Target, cysteine methyltransferase: MTFDEAVYSYLLTVPKGRVVTYGMIALAIGHPRAARRVGSALHRNPRPGEIPCHRVVNREGRLAPAFAFGGQRVQADLLLSEGVPSSERDGLLFVDLNEYLWRP

Starting antibody Fv: VH: EVQLVESGGGLVQPGGSLRLSCAASGFTFSSAYMHWVRKAPGKGLEWVARIIIFYGLARYADSVKGRFTISADTSKNTAYLQMNSLRAEDTAVYYCSRSTPSISDSMDYWGQGTLVTVSS VL: DIQMTQSPSSLSASVGDRVTITCRASQDVRSWLAWYQEKPGKAPKLLIYSADKLQSGVPSRFSGSRSGTDFTLTISSLQPEDFATYYCQQSSLLLDTFGQGTKVEIK

Modelled complex:
Amino acid sequence: MTFDEAVYSYLLTVPKGRVVTYGMIALAIGHPRAARRVGSALHRNPRPGEIPCHRVVNREGRLAPAFAFGGQRVQADLLLSEGVPSSERDGLLFVDLNEYLWRP
Amino acid sequence: EVQLVESGGGLVQPGGSLRLSCAASGFTFSSAYMHWVRKAPGKGLEWVARIIIFYGLARYADSVKGRFTISADTSKNTAYLQMNSLRAEDTAVYYCSRSTPSISDSMDYWGQGTLVTVSS
Amino acid sequence: DIQMTQSPSSLSASVGDRVTITCRASQDVRSWLAWYQEKPGKAPKLLIYSADKLQSGVPSRFSGSRSGTDFTLTISSLQPEDFATYYCQQSSLLLDTFGQGTKVEIK
Repeated sequence: MTFDEAVYSYLLTVPKGRVVTYGMIALAIGHPRAARRVGSALHRNPRPGEIPCHRVVNREGRLAPAFAFGGQRVQADLLLSEGVPSSERDGLLFVDLNEYLWRP
Repeated sequence: EVQLVESGGGLVQPGGSLRLSCAASGFTFSSAYMHWVRKAPGKGLEWVARIIIFYGLARYADSVKGRFTISADTSKNTAYLQMNSLRAEDTAVYYCSRSTPSISDSMDYWGQGTLVTVSS
Repeated sequence: DIQMTQSPSSLSASVGDRVTITCRASQDVRSWLAWYQEKPGKAPKLLIYSADKLQSGVPSRFSGSRSGTDFTLTISSLQPEDFATYYCQQSSLLLDTFGQGTKVEIK
């Protein structure tokens, strides 16, 4: 199983209405210091719309400015469609991790 | 050049159905949000539906929810509005429009409109 | 469930006047607000996006601003071609909502 395949397999277990962080994925797949590498794997997502990359945020709950083709707005729309609102601070969007962080 | 061309409007009886088409060109269709917006006689603009084409995610105004379906065919660069159970208050000029996330879903290009008349 | 309330519903003005149109959102829509111009028999035209950004090809006499949930379209010096109906539109919460429109008429 490649690093990327491990990231995608983990993401497929994250339910609608919850988010995870890059660091949580890195830890769960046995590479606890590889959060940046997780981000790279998400950019290579071979099945957008099926593998829920939109459910991944940073450790502060921040959405990705470079998400997919439309940036954080697209990620925000996808999350909101699952009942996960975001708030704006200094032009960036954040999810409340106290409310929405997935705890498997 | 961005172009949007609506078709399929016409006269229909209450309870009938119509399908509107919006043929798009001059941009990457799969990356767009597409909308239907209507203007009834003597009324203002009313947003009807939007689809985030890449994800197939559709949303509807409450006034049409359950009766109208927005869809897109990326192989034909065409958006559709299937209108069922039509009512007299659905009489309007229907516009398709494009938006993108980079301009906060603002509608920067519009078609010419197609008239739908629902009358006995 | 977001309502956009425009004021005034109509106004009369002369060429050269400064015109201000206000749009109030019933709840926070961030800066995700646009302004459109509509003339009879034509599709609406985007003027302002993201509350205060001027669309390409739109004259600089048009400007937008935001204060909380209150948004303003200003025409600094009204021209003959600016007599039209103006709409605000919000695009938050996966739903789009237009204001009821403001008709700008010649005095």

The site is a target helix bearing Arg73, Val74, Asp77, Leu78, Leu80 and Ser81, together with loop residues around Pro48 and Phe69 and a flank that includes Ser86 and Leu93. Antibody residues are marked HC (heavy chain) or LC (light chain) and numbered sequentially along each chain; unmarked residues in contact descriptions are the target's. All structures and binding outcomes here are computational estimates, and none has been measured.

The template is the best design so far, beginning with the starting Fv. Once HC aspartate 105 to glutamate is introduced, the antibody becomes a far weaker predicted binder. The aspartate forms a salt bridge with target Arg73, whereas the variant cannot be placed reliably on the target. Since the charge is unchanged, the extra methylene may be more than this spot accommodates.

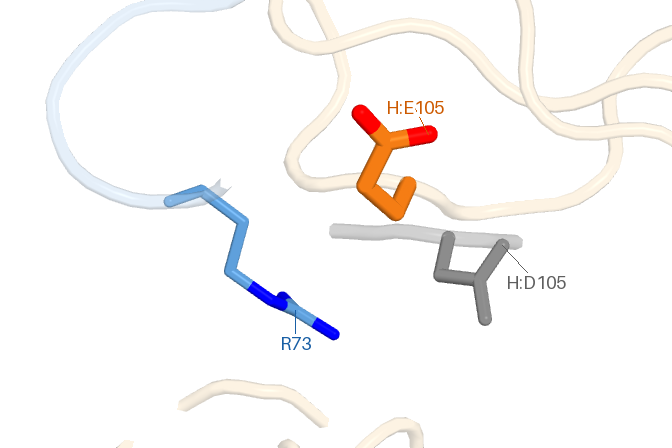
HC aspartate 105 to glutamate beside target Arg73, with the old side chain in gray, the new one in orange and the target in blue. Each close-up shows one of several predicted models, with close polar atoms joined by dashes; some don't hold up in repeat predictions, and the text doesn't count them.

It seems that the variant with HC aspartate 105 to tryptophan and LC leucine 93 to methionine binds far less strongly than the template in the prediction. The original residues pair with Arg73 and rest against Leu80, respectively, and no dependable binding mode emerges for their replacements. A bulky indole could crowd HC position 105, but the two changes cannot be judged separately.

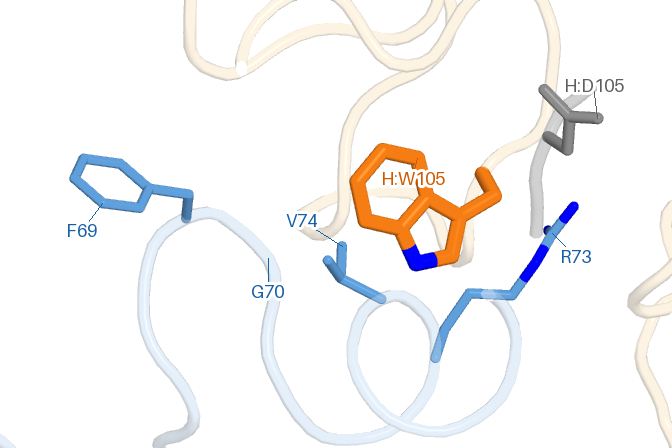
HC aspartate 105 to tryptophan, with target Phe69, Gly70, Arg73 and Val74.

Note on HC proline 101 to tyrosine: it greatly weakens predicted affinity. This CDR-H3 proline nestles against Phe69, Gly70, Arg73 and Val74, while the tyrosine variant's placement is uncertain. Proline is compact and restricts its backbone, so a large aromatic replacement may spoil both fit and loop shape.

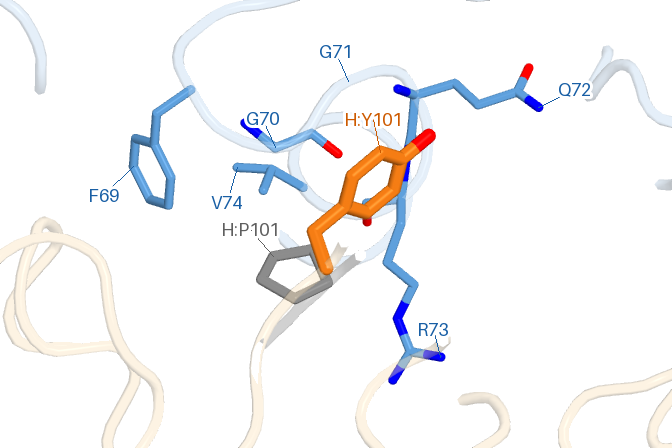
HC proline 101 to tyrosine, overlaid on the template's pose beside target Phe69 through Val74.

Once HC proline 101 to isoleucine and HC serine 104 to leucine are introduced, modelled binding becomes much weaker. In the template, the proline's packing is accompanied by a backbone hydrogen bond between HC Ser104 and Arg73. The variant gives no trustworthy complex to compare, though added bulk at either position could distort CDR-H3.

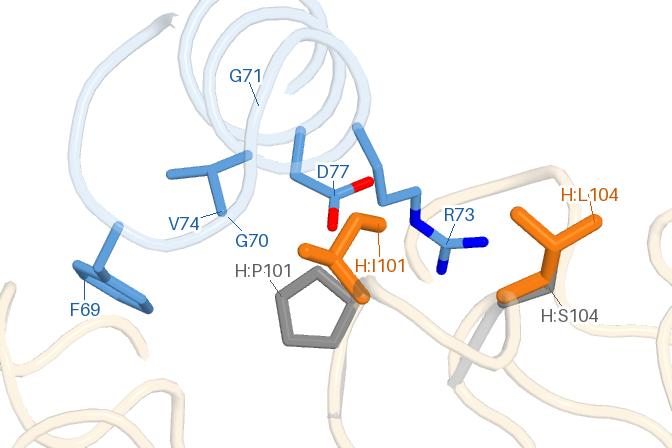
HC proline 101 to isoleucine and HC serine 104 to leucine, overlaid on the template's pose near target Phe69, Arg73, Val74 and Asp77.

The HC isoleucine 52 to leucine variant is predicted to bind more strongly than the template, and takes its place. This CDR-H2 side chain moves its contact from charged Asp77 to Phe69, plausibly a better partner for a hydrocarbon.

The neighbors adjust too. HC Arg50 trades an approach to like-charged Arg73 for a salt bridge with Asp77, and HC Leu57 picks up Asp77 and Leu78. Meanwhile HC Pro101 loses Arg73 and LC Leu94 loses Asp77, so no single contact can be credited.

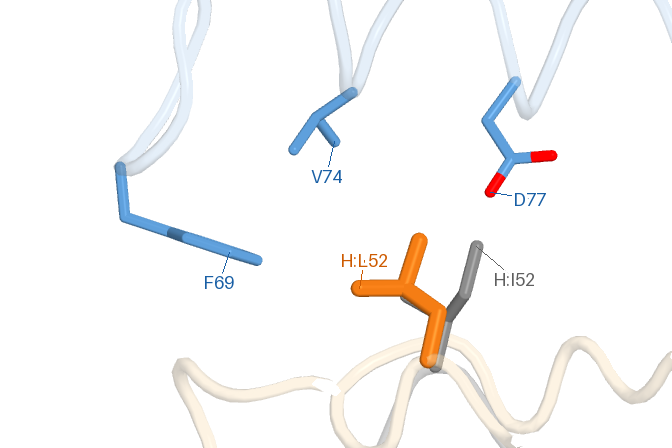
HC isoleucine 52 to leucine, with target Phe69, Val74 and Asp77.

Note on LC tryptophan 32 to tyrosine: it lowers computed affinity. The tryptophan lies against Arg73, but the tyrosine finds no lasting contact and the antibody shifts. HC Tyr33 stops packing against Asp77, as does HC Asp105 against Arg73, and LC Arg30 loses its hydrogen bond to the Ser86 backbone. The broad indole, a good surface for an arginine, probably helps hold the whole orientation.

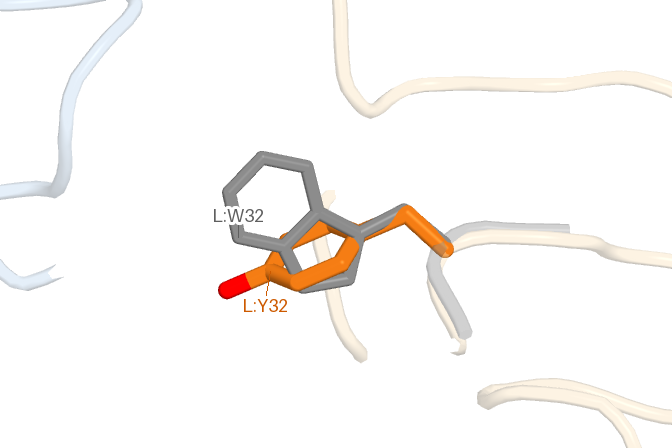
LC tryptophan 32 to tyrosine, with the template overlaid on the new pose and no target residue near enough to draw.

With HC phenylalanine 54 to isoleucine and LC serine 92 to asparagine in place, the antibody becomes a weaker predicted binder. HC Ile54 still meets Pro48 and Phe69, and LC Asn92 grazes Arg73 where the serine had no stable partner. Losing the aromatic face may matter, although this pair does not isolate it.

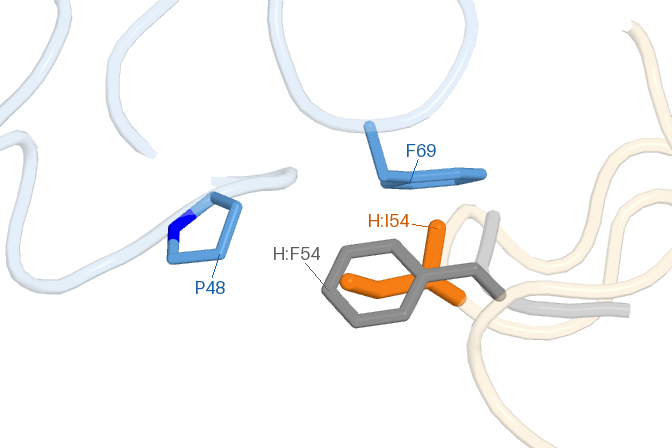
HC phenylalanine 54 to isoleucine, with target Pro48 and Phe69.

It seems from the modelling that the HC serine 31 to tyrosine variant binds more strongly, so it becomes the template. Both residues touch Phe69 from CDR-H1, but a ring offers that phenylalanine more surface than a small hydroxyl side chain does. This presumably outweighs the accompanying loss of HC Tyr33's packing against Asp77.

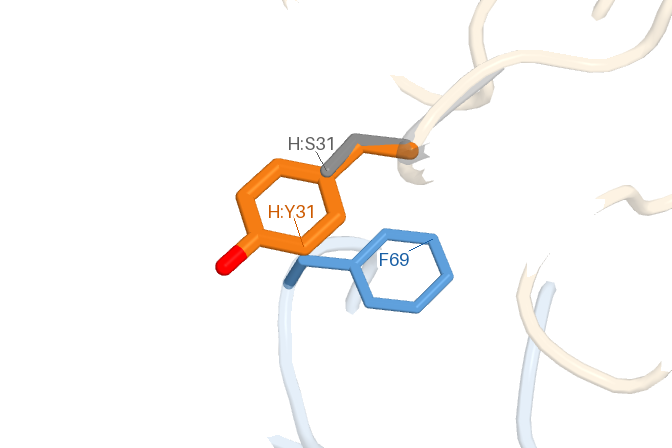
HC serine 31 to tyrosine beside target Phe69.

Note on HC arginine 50 to methionine: it improves predicted affinity and is carried forward. The arginine's salt bridge to Asp77 disappears, and methionine makes no consistent target contact. Also lost are HC Arg59's salt bridge to Asp77, HC Leu57's contact with Asp77 and LC Leu93's with Ala76.

In exchange, HC Tyr33 settles against Asp77, and LC Leu94 against Asp77 and Ser81. The benefit may be indirect, with a neutral residue letting its neighbors fit the helix more closely.

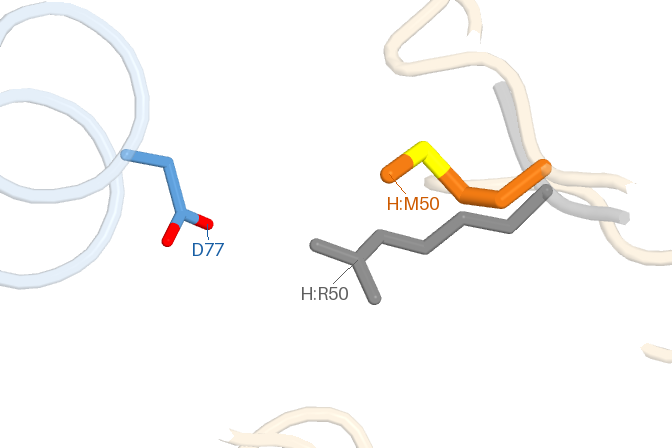
HC arginine 50 to methionine near target Asp77.

Once HC phenylalanine 54 to serine is introduced, binding is expected to weaken. Serine keeps the Phe69 contact but no longer reaches Pro48. Together with the earlier isoleucine variant, this suggests that an aromatic ring is better at covering both target rings.

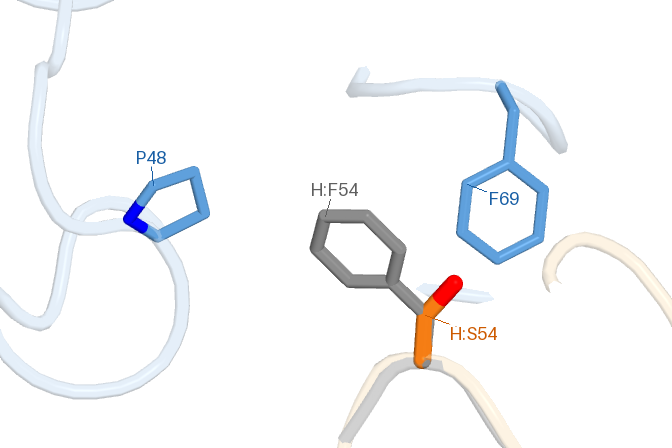
HC phenylalanine 54 to serine, with target Pro48 and Phe69.

The variant combining HC aspartate 105 to serine with LC leucine 93 to isoleucine is computed to bind more strongly than the template, and both changes are kept. The aspartate packs and forms a salt bridge with Arg73, but also sits near like-charged Asp77. Serine only brushes Arg73, and the contact of LC position 93 with Leu80 likewise becomes marginal.

Relief of repulsion without added bulk would fit the poor results with glutamate and tryptophan at HC position 105. Still, neither change is tested alone.

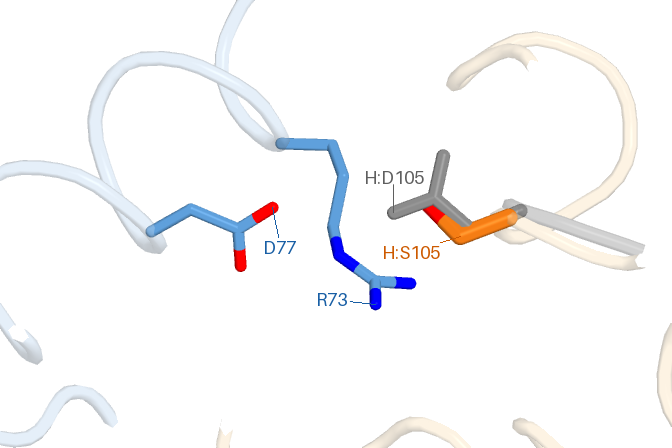
HC aspartate 105 to serine, with target Arg73 and Asp77.

Note on HC tyrosine 55 to histidine: it reduces modelled affinity. The CDR-H2 tyrosine spans Gly49, Phe69, Val74 and Leu78, of which histidine retains only Leu78. HC Tyr33 and HC Phe54 gain Val74 and HC Leu52 gains Leu78, but HC Tyr31 and HC Leu52 leave Phe69, and HC Tyr33 loses its packing with Asp77. The smaller, more polar ring appears to fill this largely nonpolar patch less well.

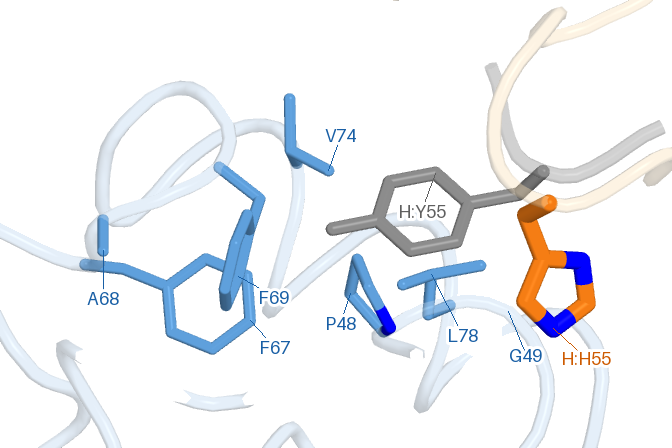
HC tyrosine 55 to histidine amid target residues including Gly49, Phe69, Val74 and Leu78.

Once LC arginine 30 to tyrosine is introduced, the predicted binding becomes weaker. A hydrogen bond to the Ser86 backbone gives way to packing against Ser87 and Glu88, while contact with Asp77 passes from LC Leu94 to LC Ile93. This polar edge may be better served by a long, flexible hydrogen bond donor than by a ring.

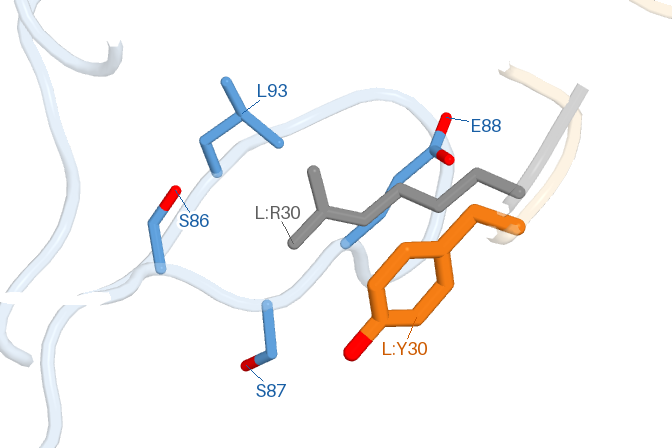
LC arginine 30 to tyrosine, with target Ser86, Ser87, Glu88 and Leu93.

It seems that the HC leucine 52 to phenylalanine variant binds far less strongly than the template, as modelled. The ring keeps Phe69 and adds Val74, and LC Arg30 gains Glu88, so the contacts do not explain the drop. Strain from the larger, stiffer side chain is one possibility.

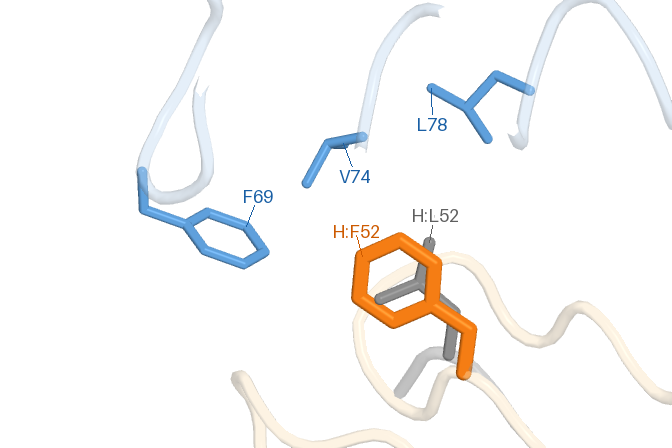
HC leucine 52 to phenylalanine, with target Phe69, Val74 and Leu78.

Note on HC tyrosine 55 to arginine: it sharply weakens predicted affinity. Where tyrosine lies across Gly49, Phe69, Val74 and Leu78, arginine yields no convincing docked arrangement. Burying a charge there is probably costly, which agrees with the milder loss for polar histidine.

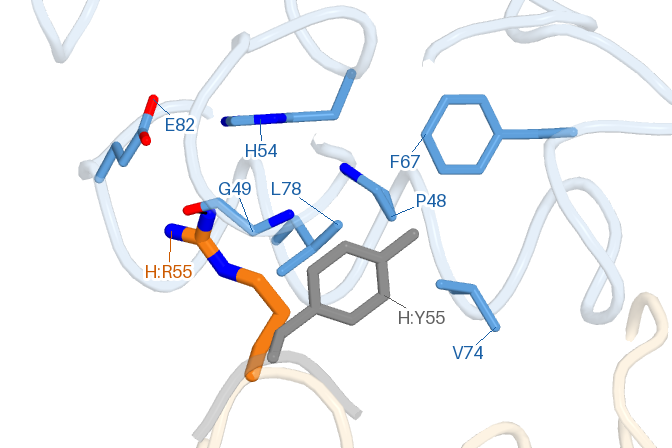
HC tyrosine 55 to arginine amid target residues including Gly49, Phe67, Val74, Leu78 and Glu82.

The best design overall carries HC serine 31 to tyrosine, HC arginine 50 to methionine, HC isoleucine 52 to leucine, HC aspartate 105 to serine and LC leucine 93 to isoleucine. It is predicted to bind far better than the start, with a confidently modelled interface.

Its sequence: VH: EVQLVESGGGLVQPGGSLRLSCAASGFTFSYAYMHWVRKAPGKGLEWVAMILIFYGLARYADSVKGRFTISADTSKNTAYLQMNSLRAEDTAVYYCSRSTPSISSSMDYWGQGTLVTVSS VL: DIQMTQSPSSLSASVGDRVTITCRASQDVRSWLAWYQEKPGKAPKLLIYSADKLQSGVPSRFSGSRSGTDFTLTISSLQPEDFATYYCQQSSILLDTFGQGTKVEIK

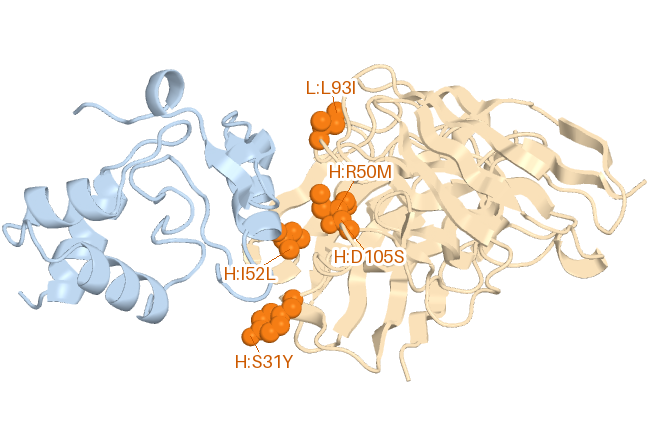
The whole final complex, with the target in pale blue, the antibody in pale orange and the side chains that differ from the start as orange spheres.

For this target, the predictions favor covering the nonpolar patch of Pro48, Phe69, Val74 and Leu78 with aromatics at HC positions 31, 54 and 55 and a leucine at HC position 52. Around Arg73 they favor compact HC Pro101, broad LC Trp32, and backbone hydrogen bonds involving HC Ser104 and LC Ser91. Asp77 is well served by neutral partners, HC Tyr33 and LC Leu94, while LC Arg30 holds the Ser86 backbone. The best design has no interface salt bridges, using methionine at HC position 50 and, alongside LC Ile93, a small serine at HC position 105.

The same predictions argue against enlarging the tested CDR-H3 positions, placing phenylalanine at HC position 52 or tyrosine at LC position 30, shrinking HC Phe54 or LC Trp32, and putting a more polar or charged residue in place of HC Tyr55.